Reading an antibody interface on a heavy-metal-associated domain, swap by swap

An exposed aspartate near the end of a helix stood out in this site, because both antibody chains reached it in the starting model. It belonged to the target, a heavy-metal-associated domain-containing protein from the Terrabacteria group. Nothing was tested at the bench, so all structures and binding effects here are model predictions.

Target: MKKAIIENICCEGCAKDVKHVLENIYGVSSVSVSCEGGYALFDGFVSTEVIKSALADEGYRLVDIVKHRES

Starting Fv: VH: EVQLQQSGPGLVKPSQTLSLTCAISGDSVSSTDAIWNWIRQSPSRGLEWLGRTFYLRRWQNDYAVSVKSRITINPDTSKNQFSLQLNSVTPEDTAVYYCARRNRDYSSDPPVVAFDVWGQGTMVTVSS VL: QAVVTQPASVSGSPGQSITISCTGTSSNIGNYNFVSWYQQHPGKAPKLIIYEVSKRPSGISYRFSGSKSGNTASLTISGLQAEDEANYYCSSLIFGASFGGGTKVTVL

Predicted complex (target, then binder):
Amino acid sequence: MKKAIIENICCEGCAKDVKHVLENIYGVSSVSVSCEGGYALFDGFVSTEVIKSALADEGYRLVDIVKHRES
Amino acid sequence: EVQLQQSGPGLVKPSQTLSLTCAISGDSVSSTDAIWNWIRQSPSRGLEWLGRTFYLRRWQNDYAVSVKSRITINPDTSKNQFSLQLNSVTPEDTAVYYCARRNRDYSSDPPVVAFDVWGQGTMVTVSS
Amino acid sequence: QAVVTQPASVSGSPGQSITISCTGTSSNIGNYNFVSWYQQHPGKAPKLIIYEVSKRPSGISYRFSGSKSGNTASLTISGLQAEDEANYYCSSLIFGASFGGGTKVTVL
Repeated sequence: MKKAIIENICCEGCAKDVKHVLENIYGVSSVSVSCEGGYALFDGFVSTEVIKSALADEGYRLVDIVKHRES
Repeated sequence: EVQLQQSGPGLVKPSQTLSLTCAISGDSVSSTDAIWNWIRQSPSRGLEWLGRTFYLRRWQNDYAVSVKSRITINPDTSKNQFSLQLNSVTPEDTAVYYCARRNRDYSSDPPVVAFDVWGQGTMVTVSS
Repeated sequence: QAVVTQPASVSGSPGQSITISCTGTSSNIGNYNFVSWYQQHPGKAPKLIIYEVSKRPSGISYRFSGSKSGNTASLTISGLQAEDEANYYCSSLIFGASFGGGTKVTVL
């Protein structure tokens, strides 16, 4: 499982937006978004550029993708 | 019900500025659930996305590369509308111009992420 | 600058099924499920008929269906009727939007 650190997730509406965007990327699954944490958790083998572009098109900025070891 | 009503002149001389306005009813131009677009259509080019404006934390604009040097799209929150200005027009800019809402309301069930509402279209002819 | 390609025309007889292709790249169609289809009758604004590859908005006939495989999206019209004669455009909603060149559907 991976963690995408994303700028500007500040409310539940933004969290739902980010979740829907990531779920519509081929090969991405098990998406959960933490509004308070400013991140999304997901599974899948997807390039950083693909995630970055989808988020940017909706007005969000991907900061980094890191390994997620436990919640 | 959301409706888009366009206005603006249908004839523009070459080298002048094309200016169009899209008035919104049933939604707000500052809604975070919507992206406001201009799209044009000509027989030779088909449908062509020109650009957009939307509010998320701040006002953001994106423009098609083909027109980026000549285009401006501005919201007007007091009149609940958004505008298109296209500078230095040529006959190749002759087209039907549409405004369109791209819905991004993910709280709806089901969400509809597409150009779901279109203005009526404005035929703009660029001719001397 | 259309980065997605459609056939110029497709024809079929009443009651038949037809399919319109929309071919792009991994960067606009293959990697994402943000494909939409629009129907346009002469003199009218485009009308949304399919979004997110295969979803129908309220009020759109079940005769319209969408799919995607790799970098190609497809619109299928089953039970072809005279009122289906129109132009059809695919759109990829990544990087603003890209539209295909349109496909004129003729009902024979």

Numbering is sequential along each chain, and antibody residues carry a VH or VL label. At the start, VH arginines met that aspartate, target D57, and its neighbor E58, while CDR-L1 lay across target N24 to Y26, V50 and A54. Each mutant was built on the current lead, initially the starting Fv, and compared with it.

VH R57→S, in CDR-H2, was expected to bind about as well as the starting Fv. Arginine had rested against target N8 and C10, whereas serine only grazed N8, and VH Q60 picked up a hydrogen bond to the target G59 backbone. The long side chain seemed dispensable, but the lead stayed as it was.

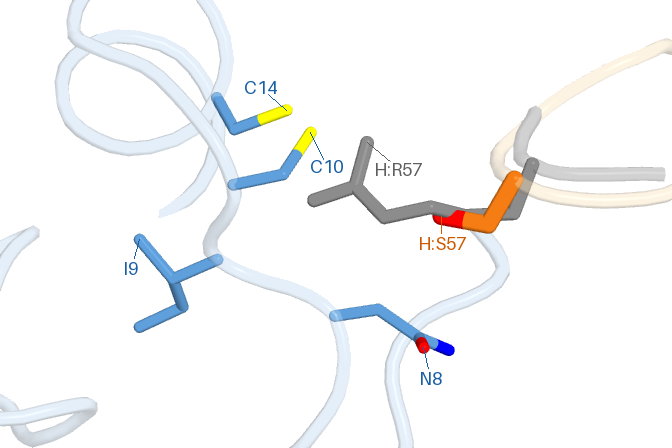
VH R57→S near target N8 and C10, with the old side chain gray, the new one orange and target residues blue. These views use one predicted model apiece and draw its polar contacts as dashes; the text counts only contacts that most of the models share.

VH R57→Q left predicted binding essentially unchanged. Glutamine kept the packing on target N8 and C10 and added a hydrogen bond to the N8 backbone. With three different side chains faring alike, this position looked tolerant, and arginine stayed.

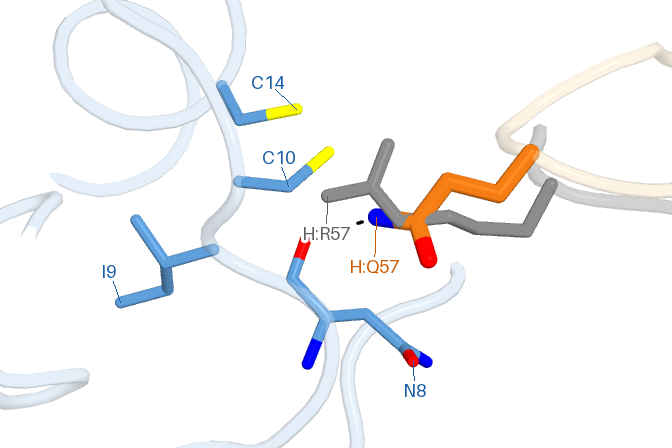
VH R57→Q beside target N8 and C10.

With VH V113→I, in CDR-H3, the expected binding was about the same. Both side chains only brushed target H20, so the extra carbon found little to do. VH Y106 gained packing and a hydrogen bond with target E58, to no evident benefit, and the swap was dropped.

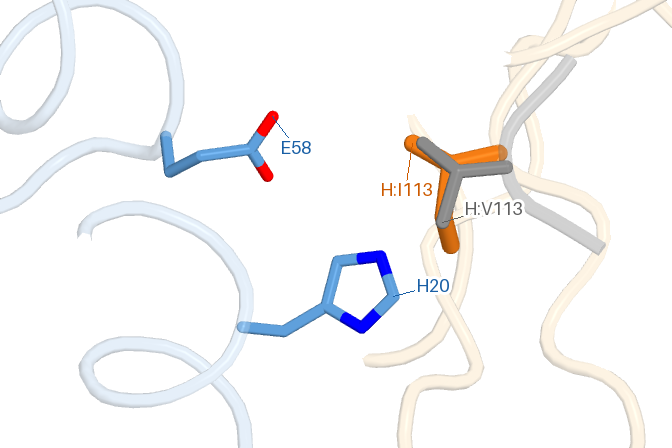
VH V113→I shown with target H20 and E58.

VH R104→Q was expected to be a much weaker binder. This CDR-H3 arginine had held target E58 through both a salt bridge and a hydrogen bond to its backbone. The mutant could not be placed reliably, but glutamine is shorter and neutral, so losing the charge pair was a likely cause.

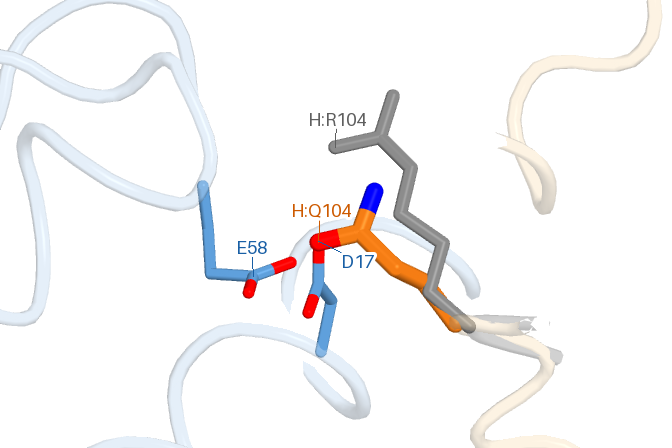
VH R104→Q laid onto the earlier design's pose, with target D17 and E58.

For VL Y32→W, in CDR-L1, the prediction was far weaker binding. Tyrosine had nestled against target I25, V50 and A54 while hydrogen bonding to the V50 backbone. No dependable binding mode emerged with tryptophan, whose larger ring lacks the hydroxyl and may have fitted this small hydrophobic patch poorly.

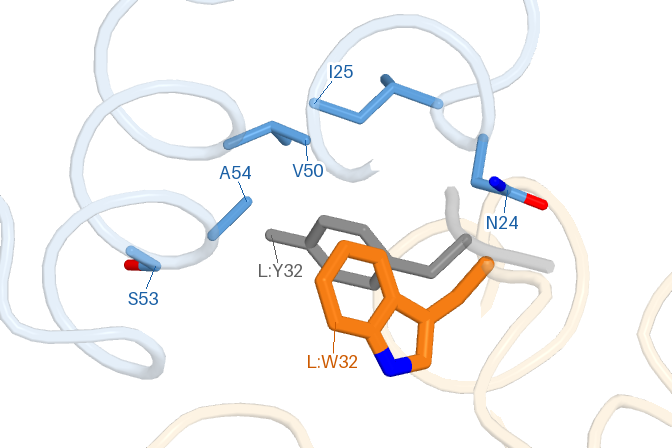
VL Y32→W with target I25, V50 and A54.

VH R52→V, in CDR-H2, gave a mutant expected to be a weaker binder. Arginine had formed a salt bridge with target D57 and a hydrogen bond to its backbone. A short, nonpolar valine side chain can supply neither, which plausibly explained the loss, although the mutant's placement was uncertain.

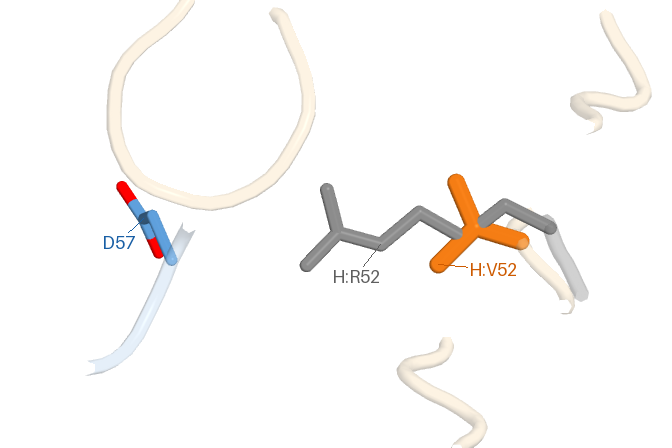
VH R52→V and target D57.

VH R102→H, in CDR-H3, sharply lowered the expected affinity. Arginine had bridged both target D57 and E58. Histidine has less reach and is mostly uncharged at neutral pH, so it probably could not serve that acidic pair. The model settled on no trustworthy arrangement for it.

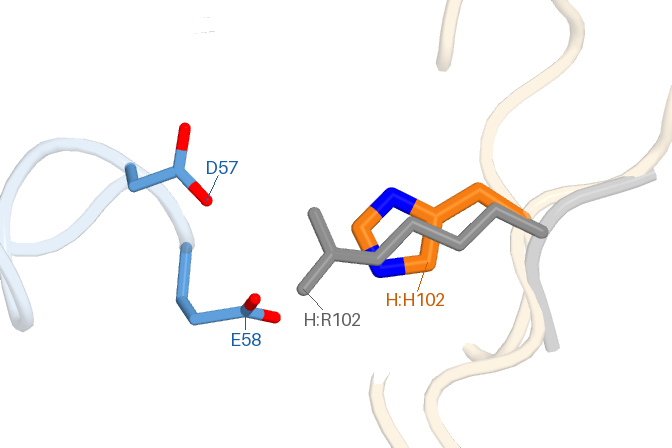
VH R102→H laid onto the earlier design's pose, with target D57 and E58.

VH D105→G, also in CDR-H3, was expected to be a much stronger binder. Aspartate had made no stable target contact, whereas glycine hydrogen bonded through its backbone to target D17. Removing a negative charge near an acidic surface, and letting the loop bend more freely, could both have helped.

The surroundings shifted too. VL F34 gained packing on target H20 as VH Y106 lost it, and VH R52 and R102 both gave up their salt bridges to target D57. This mutant became the current lead, a reminder that a residue without steady contacts can still matter.

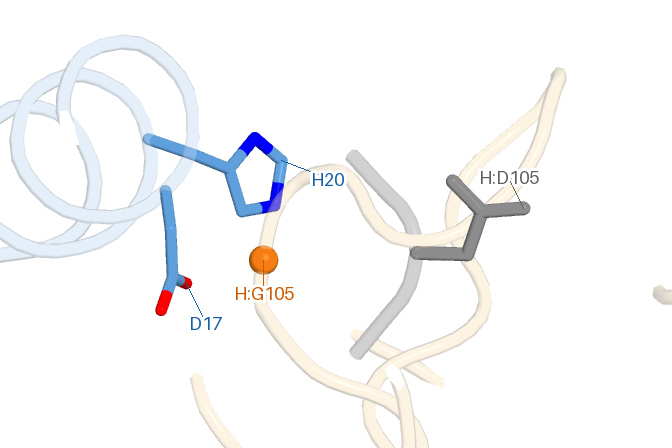
VH D105→G near target D17 and H20, with the old binder laid onto the new pose.

VL N33→G, in CDR-L1, was predicted to bind far more weakly than the current lead. Asparagine had leaned on target N24, and their backbones had shared a hydrogen bond. Glycine could in principle keep that bond, so lost packing or a floppier loop seemed likelier causes, with no reliable structure to settle it.

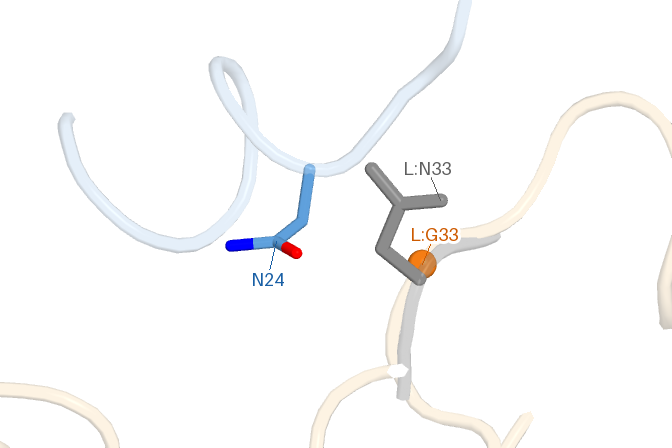
VL N33→G next to target N24.

VL Y32→W, now on the VH G105 background, was expected to be a much weaker binder. Tryptophan still reached target I25 and A54, but lost both the packing on V50 and the hydrogen bond to its backbone. Being aromatic was apparently not enough here.

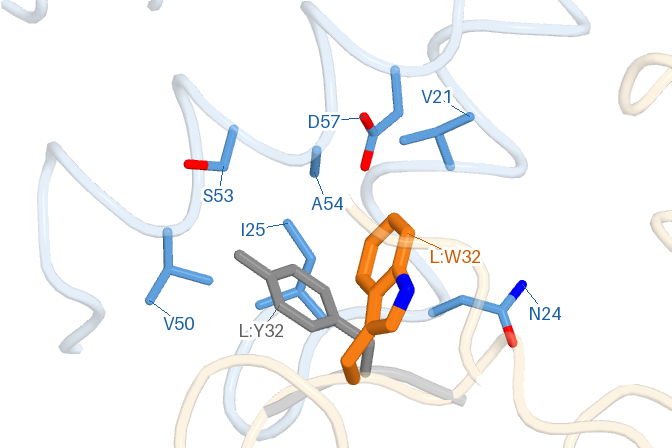
VL Y32→W among target I25, V50, A54 and their neighbors.

Predicted binding fell steeply with VL N31→E. This CDR-L1 asparagine had touched target V50 and made a backbone-to-backbone hydrogen bond with target Y26. The mutant's position was unresolved, but a longer, charged side chain may have been unwelcome beside hydrophobic V50 and close to acidic target E49.

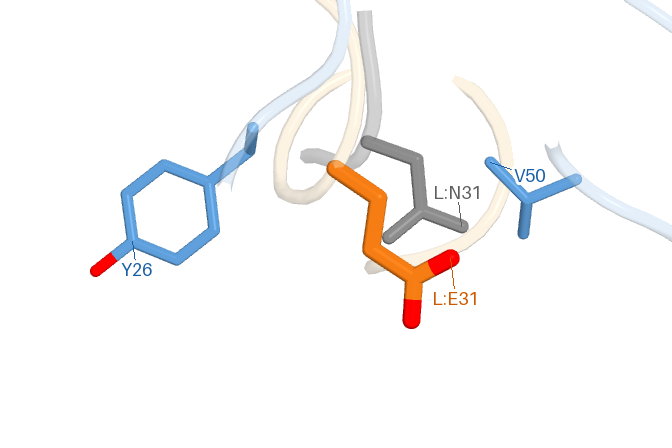
VL N31→E laid onto the earlier design's pose, with target Y26 and V50.

VH R52→K yielded a mutant expected to be a stronger binder. In the current lead, arginine had touched target D57 and hydrogen bonded to its backbone, but no longer formed a salt bridge. Lysine kept the hydrogen bond and restored the bridge, while VL I94 gained packing on target A54.

Taken with the valine result, this suggested that the position needed a positive charge, and that lysine's compact tip suited the shifted interface better. The swap was carried forward, even though framework residue VH D62 now sat near the like charge of target D57.

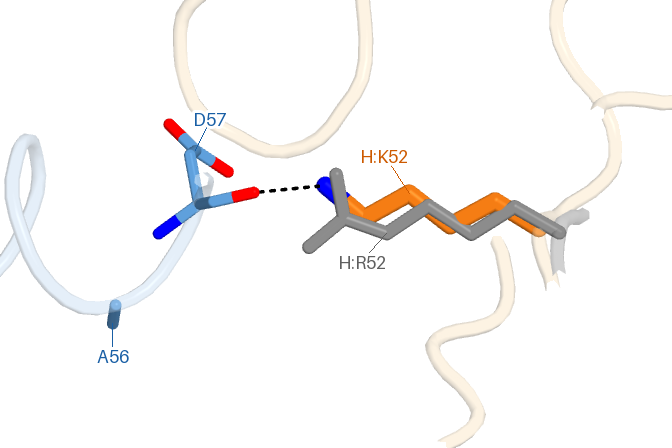
VH R52→K with target A56 and D57.

VL G96→R, in CDR-L3, was expected to weaken binding. Glycine had hydrogen bonded to target D57 through its backbone, while arginine made only glancing contact. VL I94 and F95 also came off target S53, though the VH D62 charge conflict disappeared. The bulky side chain probably displaced the loop, gaining no salt bridge in return.

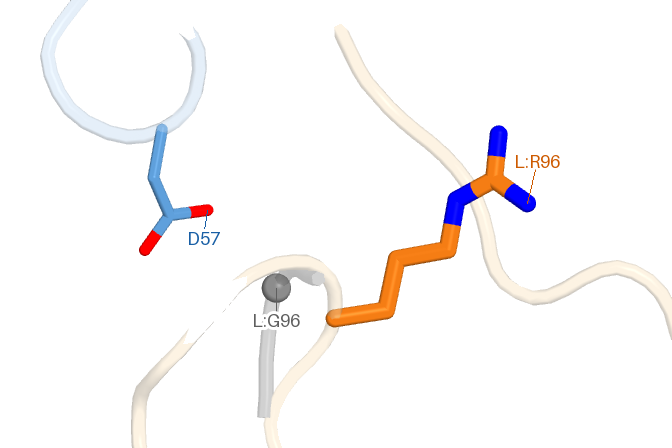
VL G96→R beside target D57.

VH F54→H, in CDR-H2, came out as a much weaker predicted binder. Phenylalanine had lain against target E58 and G59, where glycine leaves the backbone open to a flat ring. The smaller, more polar histidine scarcely reached either, and VH K52 lost its salt bridge to target D57. New packing of VH P111 on target H20 evidently did not compensate.

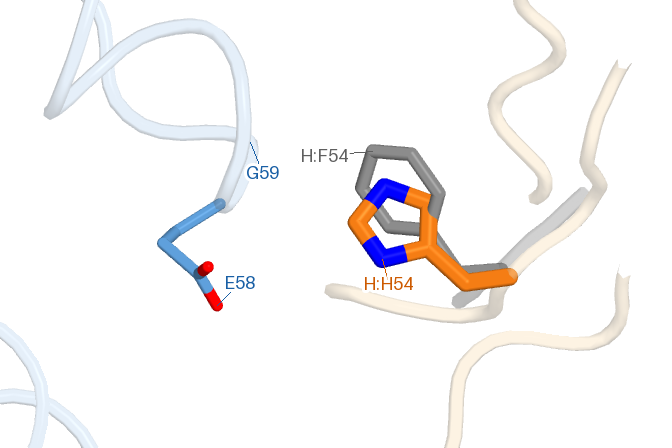
VH F54→H with target E58 and G59.

VL F34→Y, in CDR-L1, was expected to be a weaker binder. Both rings contacted target H20, V21 and N24, but the neighbors suffered. VL N31 left target V50, and VL Y32 lost its packing on target I25 and its hydrogen bond to the V50 backbone. The added hydroxyl seemed to nudge the loop out of place.

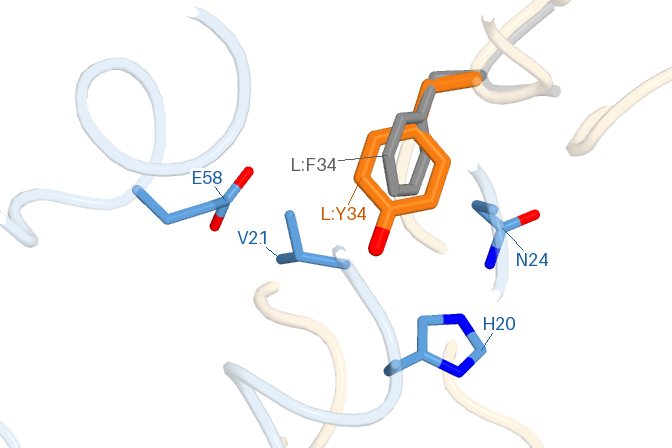
VL F34→Y among target H20, V21 and N24.

VH R104→G brought a large drop in expected binding. In the current lead, arginine had formed salt bridges to both target D17 and E58, packed on D17 and hydrogen bonded to the E58 backbone. Glycine hardly touched either, and VH G105 lost its bond to D17, though VH P111 reached target H20. As with glutamine, the missing long, positive side chain was the probable cause.

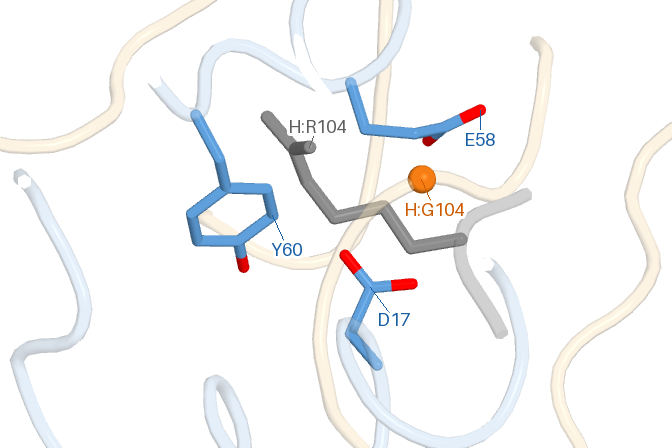
VH R104→G with target D17 and E58.

VL Y32→W, this time with both VH G105 and K52 present, was expected to bind much more weakly. Tryptophan contacted target N24, I25 and A54 but gave up V50. VL N31 moved from target V50 to Y26, and VL I94 lost target S53 and A54, although VL F95 gained a backbone hydrogen bond to S53. Across these backgrounds, tyrosine's fit against V50 appeared hard to replace.

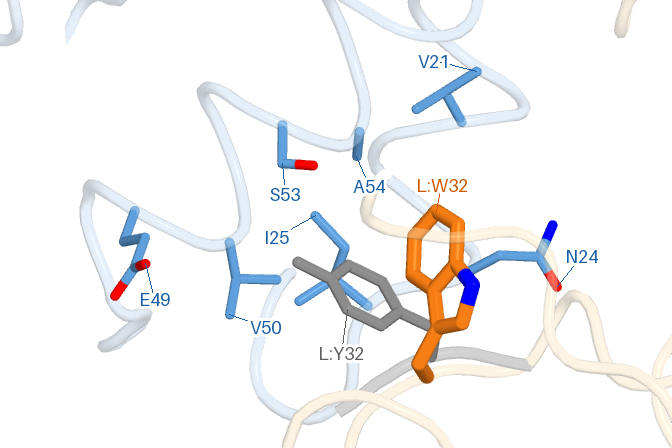
VL Y32→W with target N24, I25, V50 and A54.

VL L93→R, in CDR-L3, made no appreciable difference to predicted binding. Leucine had only skimmed target D57, and arginine formed a salt bridge with target E58. However, VH K52 lost its bridge to D57, and VL F34 traded target V21 for A54. Gains and losses seemed to cancel, so the swap was not kept.

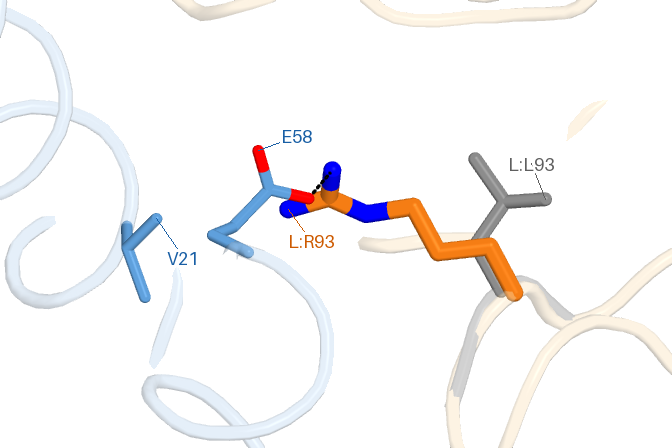
VL L93→R near target V21 and E58.

The best design overall carried VH D105→G and VH R52→K. It had a confidently modelled interface and was expected to be a much stronger binder than the starting Fv.

Final Fv: VH: EVQLQQSGPGLVKPSQTLSLTCAISGDSVSSTDAIWNWIRQSPSRGLEWLGKTFYLRRWQNDYAVSVKSRITINPDTSKNQFSLQLNSVTPEDTAVYYCARRNRGYSSDPPVVAFDVWGQGTMVTVSS VL: QAVVTQPASVSGSPGQSITISCTGTSSNIGNYNFVSWYQQHPGKAPKLIIYEVSKRPSGISYRFSGSKSGNTASLTISGLQAEDEANYYCSSLIFGASFGGGTKVTVL

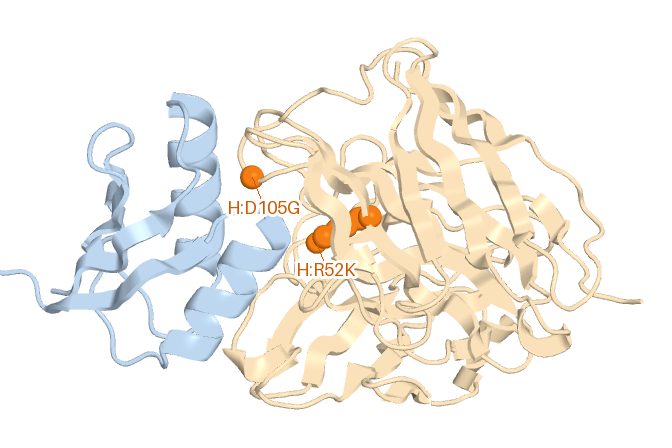
The whole final complex, with the target pale blue, the binder pale orange and side chains that differ from the start as orange spheres.

For the acidic patch of target D17, D57 and E58, the predictions favored well-placed positive charges: lysine at VH 52 and arginines at VH 102 and 104. They also preferred glycine at VH 105 and VL 96, whose backbones bonded to D17 and D57. On the less charged surfaces, they favored phenylalanine at VH 54 over target G59, phenylalanine at VL 34 against target H20, V21 and N24, and tyrosine at VL 32 against target I25, V50 and A54, flanked by the asparagines at VL 31 and 33.

The things to avoid, by these predictions, were acidic side chains at VH 105 or VL 31, neutral replacements for the three key positive charges, extra bulk at VL 32, 34 or 96, histidine at VH 54 and glycine at VL 33. VH 57, VH 113 and VL 93 tolerated the swaps tried, but none of those improved the expected binding.